Reading a nanobody interface with a VOC domain-containing protein

The starting design is a 126-residue nanobody that sets all three of its CDR loops against a mostly β-strand surface of the target, a VOC domain-containing protein from the Terrabacteria group.

Target sequence: MALDVAMITVDCTDPDMLADWWANAVGGDVNAVAPGEFVMVTRQGAPALGFQRVPDPTPGKNKVHLDLHTPDKEAEVARLVGLGARETGRHSFGPDFDWVVLADPEGNAFCVAGG

Starting design: EVQLVESGGGLVQPGGSLRLSCAASGFTFEGLDLIHWVRRAPGKGEELVARIFLRNGITYYADSVKGRFTISADISKNTAYLQMNSLRVEDTAVYYCAREDLTKSKSSSDSERYHWGQGTLVTVSS

The predicted pose of the binder on its target:
């Protein structure tokens, strides 16, 4: 395989805050490469998450959507809402395939599924 | 053996320039490496001077050196650089190169995550 996904970078207005939020959400080390400009969250065995300050983040729905898995979807959704995520929807496709859509503090949509 | 070796230090007059090199051996610089230049002046603690994230080239500079120093790296030569221009007497210090391996957890031992060079002396004097 010639290519690996090493990092997923999110354009944002406040990379310090958003990186801290995602580190609490999915676990990991916060690495402030350039405070206020570029911060990473790194975890062993997963692509890094990068948070890059831009003057004009894309408005509206994000074009890249993270899909997260967990053994206990309802517990994790409650925890994430307590951290400051906003639940924006719930969907299903069949009796054993359902997910919750959340927004992070900068409005980026992501999904939580599992069980 | 993992090593970082700094070179390029020396005596220079105020206003002059030097280019420091940090050559790695025993490992290869990779995209998730963060390379630091740190300096220690006589009788003072460590001061971060600059760093570069090798994957995307993003840099950070201490306010005291912004506009005068430039950090860079050449992955094909396994070497990082610090170009120091408009040197001042207060830039006199031992300059260290350090590699931080961001693939290692912060809870890992320091020797797995951090590697330091021996330092190179820069003296700025008339």
């Amino acid at each position: 395989m010639a290519l690996d996904v090493a990092m997923i970078t999110v354009d944002c207005t406040d990379p310090d805050m958003l990186a801290d939020w995602w580190a609490n959400a999915v676990g990991g080390d916060v690495n402030a490469v350039a405070p206020g400009e570029f911060v990473m969250v790194t975890r062993q065995g997963a692509p890094a998450l990068g948070f890059q300050r831009v003057p004009d983040p894309t408005p509206g729905k994000n074009k890249v959507h993270l899909d997260l898995h967990t053994p206990d979807k309802e517990a994790e959704v409650a925890r994430l809402v307590g951290l400051g995520a906003r639940e924006t929807g719930r969907h299903s496709f069949g009796p054993d395939f359902d997910w919750v859509v959340l927004a992070d503090p900068e409005g980026n949509a992501f999904c939580v599924a599992g069980g | 053996e993992v090593q970082l070796v700094e070179s390029g230090g020396g005596l220079v007059q105020p206003g002059g320039s030097l280019r420091l090199s940090c050559a790695a051996s025993g490992f290869t610089f990779e995209g998730l490496d963060l390379i630091h230049w740190v300096r220690r002046a006589p009788g003072k603690g460590e001061e971060l001077v600059a760093r570069i994230f090798l994957r995307n080239g993003i840099t950070y500079y201490a306010d005291s050196v912004k506009g005068r120093f430039t950090i860079s790296a050449d992955i094909s030569k396994n070497t990082a650089y610090l170009q120091m221009n408009s040197l001042r007497v207060e830039d006199t210090a031992v300059y260290y190169c350090a590699r931080e391996d961001l693939t290692k957890s912060k809870s890992s031992s320091d020797s797995e995550r951090y590697h330091w060079g021996q330092g190179t002396l820069v003296t700025v004097s008339s």

Numbering runs sequentially along each chain and follows no antibody scheme. In CDR1, L34 rests against target V33. In CDR2, R51 hydrogen-bonds to the backbone of target A32 and V33, while F53 lies across target M7, V33, F38 and M40. Nearby, R55 meets target M7, I58 meets target F38, and Y60 covers target A34 and P35. In CDR3, L102 touches target N31 and M40, K106 hydrogen-bonds to target D29 and V30, and R113 hydrogen-bonds to target N31.

Every structure and binding effect here is computed, not measured. Each variant is made from, and compared with, the parent sequence, meaning the best design so far.

What does L32I/F53M/K106N do to the starting design?

Prediction: Binding is expected to weaken, so the parent sequence stays. The edits alter a faint contact from L32 to target M40, the broad packing of F53, and the grip of K106 on target D29 and V30. The variant cannot be placed reliably on the target, and no single edit can be blamed.

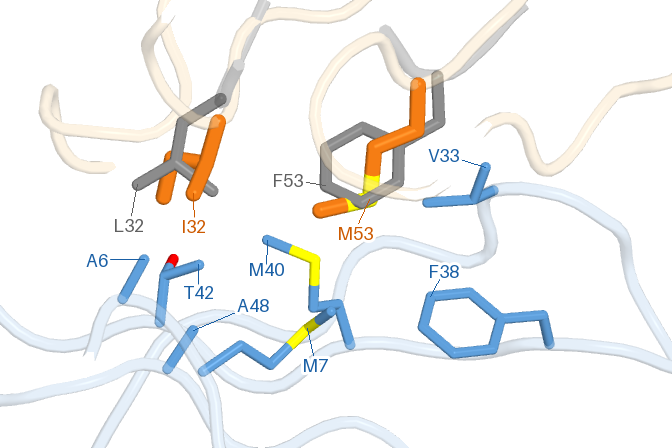
F53M and L32I near target M7, V33, F38 and M40, with old side chains in gray, new ones in orange and target residues in blue. Each close-up shows one of several predicted models, with close polar atoms joined by dashes; the text goes by what most predictions agree on, which may be fewer bonds.

How does K104V/S105P in CDR3 fare?

Prediction: Predicted affinity rises, and both edits are carried forward. The old residues only graze target D29, as does V104, but P105 settles against target Q44. Proline may help through that contact or by stiffening the loop, though its effect cannot be separated from that of the valine.

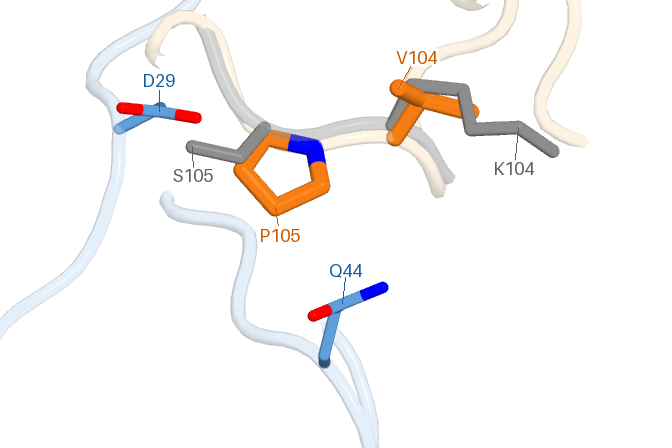
S105P and K104V beside target D29 and Q44.

What follows from L34D/N56G?

Prediction: Predicted affinity falls sharply, and the pair is dropped. In the parent sequence, L34 leans on target V33 and N56 brushes target F38, while the variant has no dependable bound structure. A charged aspartate facing a nonpolar valine is a plausible cause, although glycine may also loosen CDR2.

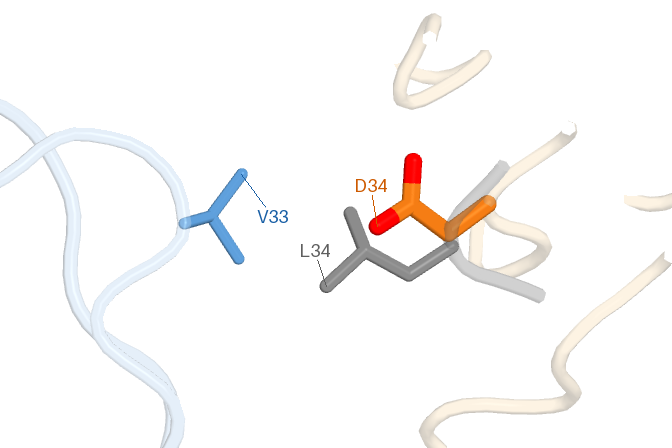
L34D next to target V33.

What happens with R113L alone?

Prediction: It is predicted to weaken binding and is not kept. R113 hydrogen-bonds to target N31, whereas leucine finds no lasting contact. The target amide seems to favor a partner long and polar enough to bond with it.

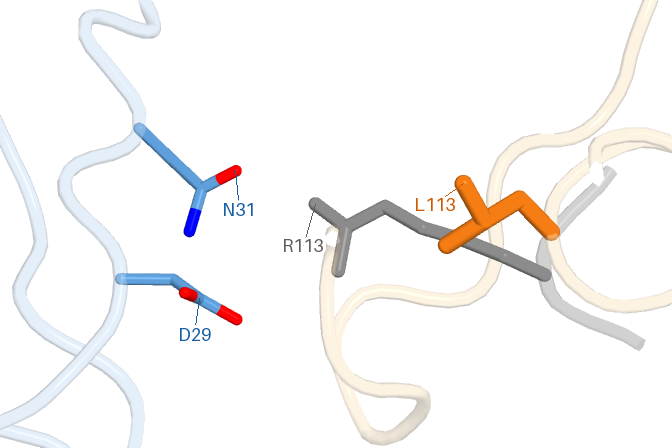
R113L with target D29 and N31.

How does the interface respond to K106D?

Prediction: Predicted affinity drops steeply, so lysine stays. K106 lies along target D29, bonds to it through its own backbone, and also hydrogen-bonds to the backbone of target V30. The variant's placement is uncertain, but aspartate cannot donate a hydrogen bond as lysine's amine does, and it would probably repel target D29.

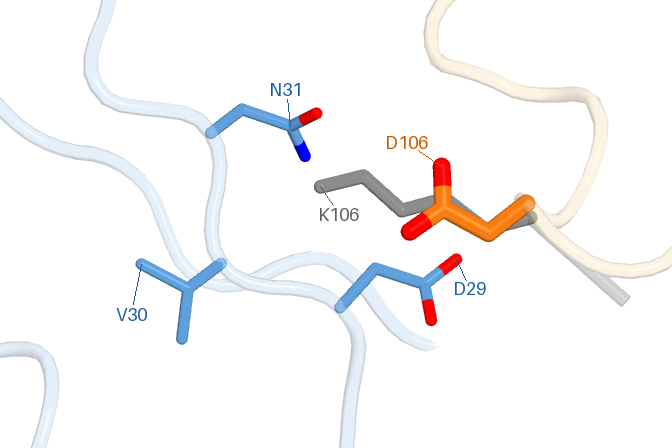
K106D with target D29, V30 and N31.

What is the effect of F53N?

Prediction: It is predicted to weaken binding greatly and is discarded. F53 covers the nonpolar patch of target M7, V33, F38 and M40, and with asparagine no trustworthy arrangement emerges. A small polar amide is likely a poor match for side chains that cannot satisfy its hydrogen bonds.

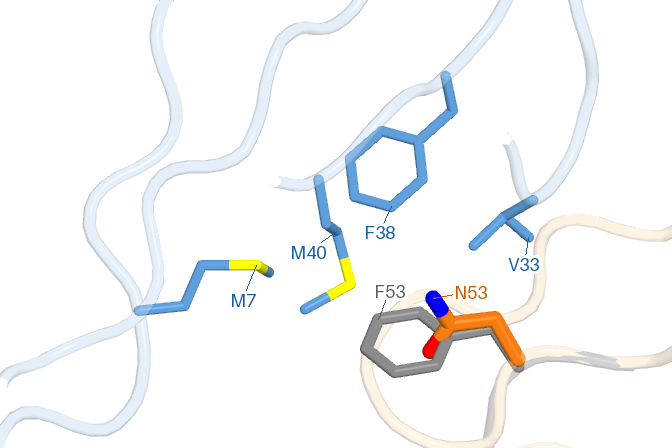
F53N, with the variant laid onto the earlier design's pose, among target M7, V33, F38 and M40.

What is the effect of F53L?

Prediction: It is predicted to strengthen binding and joins the parent sequence. Leucine keeps the contacts with target V33 and M40, while those with target M7 and F38 recede in this model. The contacts alone do not explain the gain, but a compact aliphatic group may sit more comfortably here than a rigid ring.

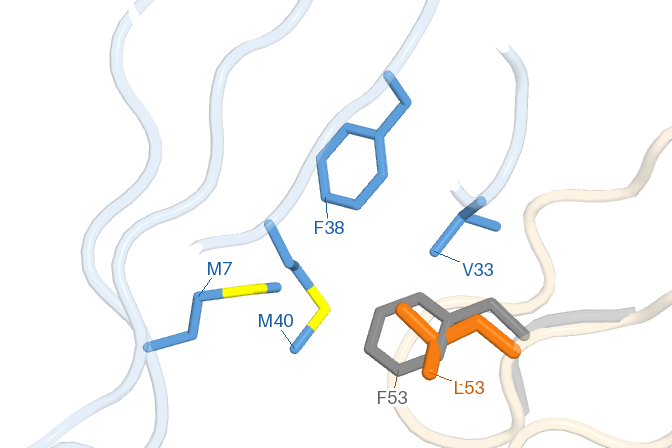
F53L among target M7, V33, F38 and M40.

Where does L102F take the design?

Prediction: Predicted affinity falls, and leucine is retained. In the current parent sequence, L102 touches target N31 and makes a backbone hydrogen bond to target T42. Phenylalanine spreads over target N31, M40 and T42 but lacks that bond, suggesting that its bulk shifts the loop.

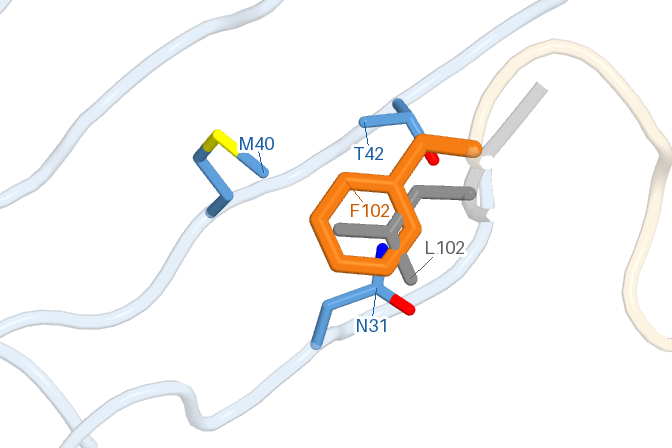
L102F against target N31, M40 and T42.

What comes of T28S/L32M/R55I?

Prediction: Predicted affinity rises sharply, and all three edits are carried forward. Binder position 28 has no persistent contact before or after, and M32 rests on target M40 as L32 does in the parent sequence. R55 presses against target A6 and M7, which I55 only skims. Removing a charge from this nonpolar spot may help, but the contacts offer no clear explanation and the edits share the credit.

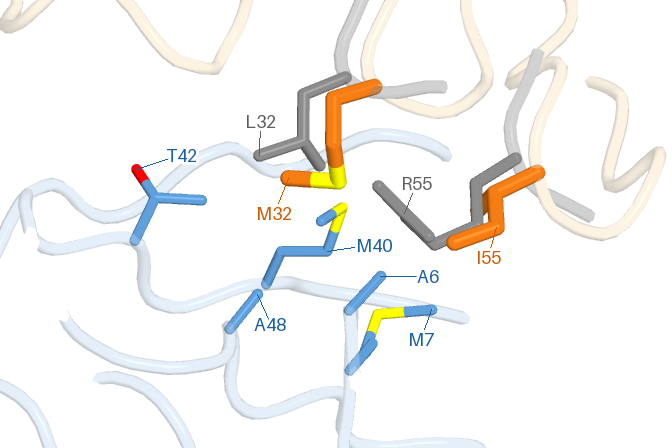
R55I and L32M near target A6, M7 and M40.

How does N56D/I58F/R113Q compare?

Prediction: The combination is predicted to weaken binding severely and is set aside. Binder position 56 stays in slight contact with target M7 and F38. F58 extends beyond target F38 to target A34, E37 and Q52. Q113 loses the hydrogen bond to target N31, although binder K106 gains one there. That loss echoes R113L, but the ring or the new negative charge could also contribute.

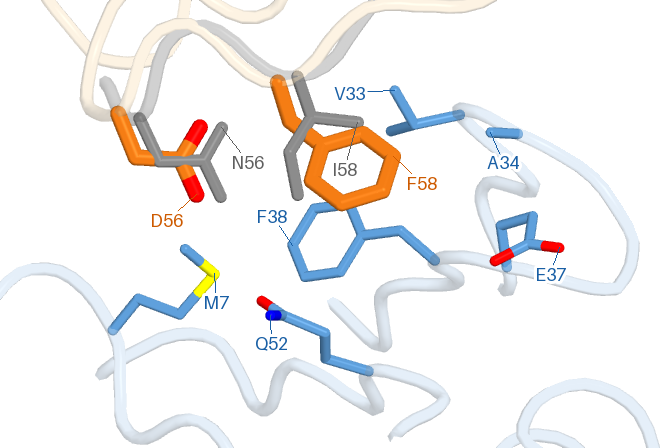
I58F and N56D with target M7, A34, E37, F38 and Q52.

What does R51L do?

Prediction: Predicted affinity falls, so arginine remains. R51 hydrogen-bonds to the backbone of target A32 and V33, while leucine scarcely reaches target V33. This stretch of strand appears to reward a hydrogen-bond donor, which a hydrocarbon side chain cannot supply.

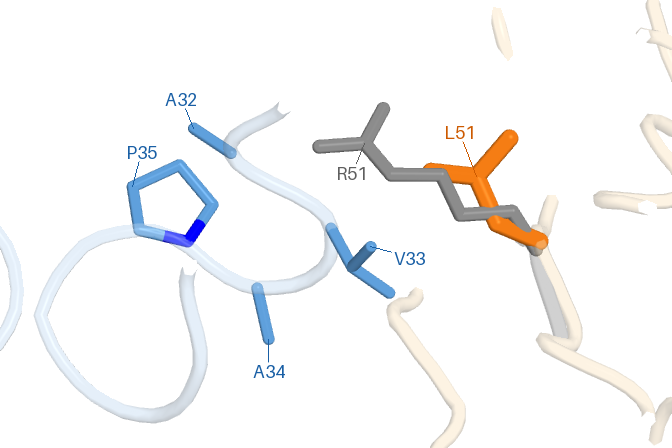
R51L alongside target A32, V33, A34 and P35.

And what about R51Y/N56D?

Prediction: A large fall in affinity is predicted, and neither edit is kept. Tyrosine bonds to the backbone of target V33 but no longer to target A32. D56 retains a faint touch on target F38 and leaves target M7. Elsewhere, binder L34 parts from target V33, and binder Y60 from target A34 and P35. The tyrosine may displace its neighbors, though N56D is not tested alone.

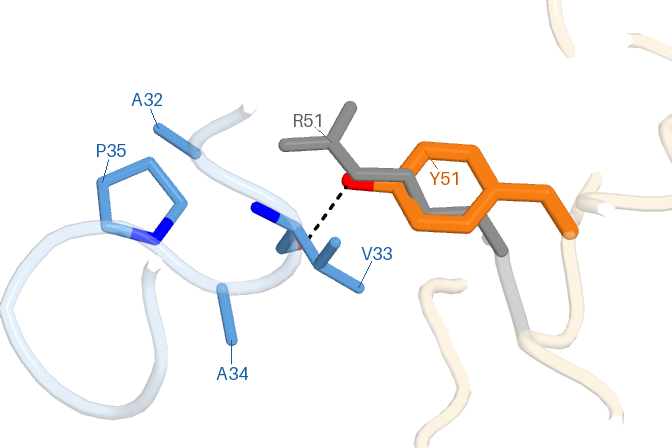
R51Y alongside target A32, V33, A34 and P35.

What happens when M32L restores the starting residue?

Prediction: Predicted affinity is essentially unchanged, and the parent sequence keeps M32. Methionine sits against target M40, whereas leucine lightly touches target A6, M40 and A48. Since either serves, the large gain from T28S/L32M/R55I probably owes more to the other edits, of which only R55I contacts the target.

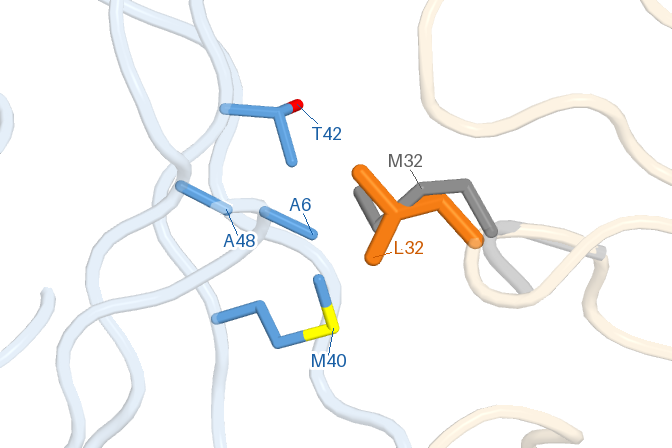
M32L near target A6, M40, T42 and A48.

How does K106I fare?

Prediction: It is predicted to weaken binding and is left out. Isoleucine preserves both the packing and the backbone hydrogen bond with target D29, but the bond to the backbone of target V30 disappears. Lysine's charged tip therefore seems to matter, consistent with the larger predicted loss when K106D reverses the charge.

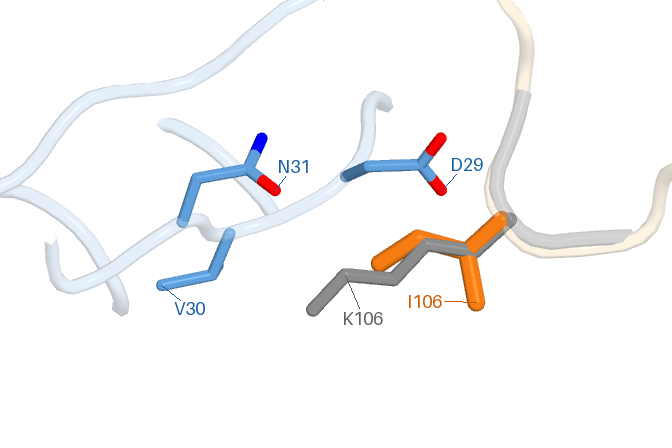
K106I with target D29, V30 and N31.

What do the aromatic edits L34Y/I58W/E100Y bring?

Prediction: Predicted affinity falls a long way, and the parent sequence stands. Y34 still meets target V33, and Y100, like the glutamate, only grazes target N31. W58 keeps target F38, adds target A34, E37 and Q52, and hydrogen-bonds to the last of these. Meanwhile, binder R113 loses its bond to target N31. The added bulk may disturb the fit, but its effect cannot be assigned to one edit.

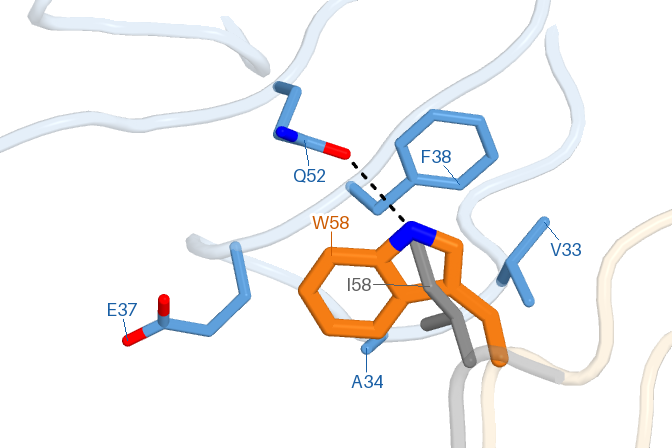
I58W among target V33, A34, E37, F38 and Q52.

Where does I58V lead?

Prediction: Predicted affinity holds about level, and I58 stays. Valine maintains the contact with target F38 and also meets target V33, so a modest branched side chain appears sufficient.

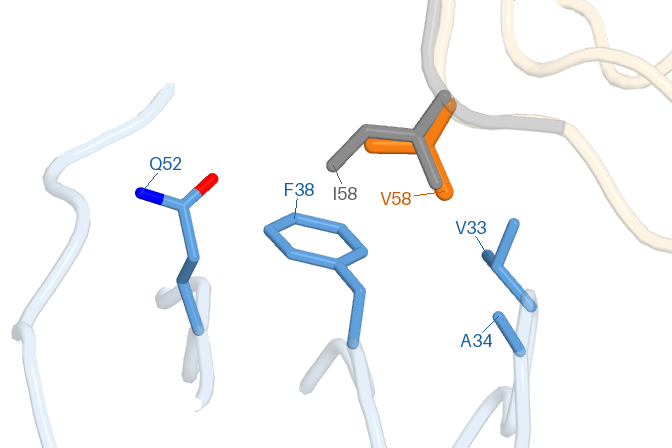
I58V among target V33, A34, F38 and Q52.

What happens when L53F restores the starting residue?

Prediction: Predicted affinity falls, so leucine is kept. L53 now contacts target V33, F38 and M40, and phenylalanine adds target M7. The result agrees with F53L and suggests that shape matters more here than reach.

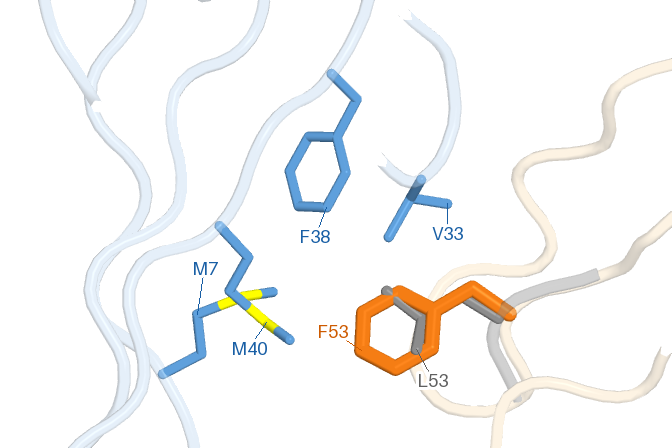
L53F among target M7, V33, F38 and M40.

The best design overall carries T28S/L32M/F53L/R55I/K104V/S105P. It is predicted to bind far more strongly than the starting design, and its interface is modelled with confidence.

Final sequence: EVQLVESGGGLVQPGGSLRLSCAASGFSFEGMDLIHWVRRAPGKGEELVARILLINGITYYADSVKGRFTISADISKNTAYLQMNSLRVEDTAVYYCAREDLTVPKSSSDSERYHWGQGTLVTVSS

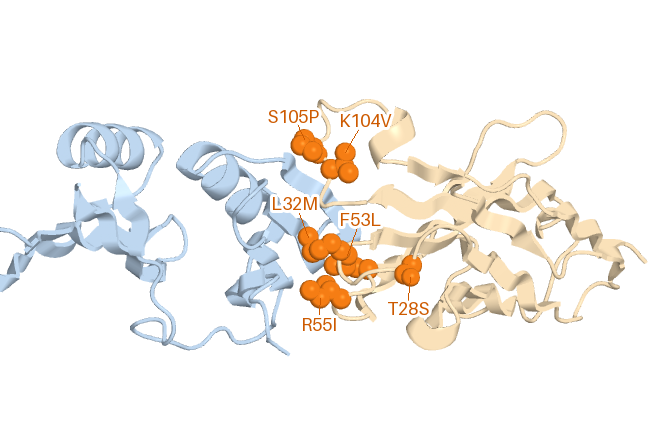
The whole final complex, with the target in pale blue, the binder in pale orange and side chains that differ from the start as orange spheres.

Against this target, the predictions favor moderately sized nonpolar side chains on the patch formed by target V33, F38 and M40. At binder position 53, leucine is preferred to phenylalanine, and asparagine does far worse. Around it sit L34, methionine or leucine at 32, and isoleucine or valine at 58, with Y60 over target A34 and P35. Leucine is also preferred to phenylalanine at binder position 102. Binder I55 and P105, the latter against target Q44, belong to favored combinations, though neither is tested alone.

The predictions also favor long, positively charged hydrogen-bond donors along the strand from target D29 to V33: binder R51 for the backbone of target A32 and V33, K106 for target D29 and V30, and R113 for target N31. They argue against replacing these with nonpolar residues, and especially against aspartate at binder position 106. With less certainty, because the edits come in groups, they disfavor aspartate at binder positions 34 and 56 and aromatic rings at 34 and 58, even where a ring touches more of the target.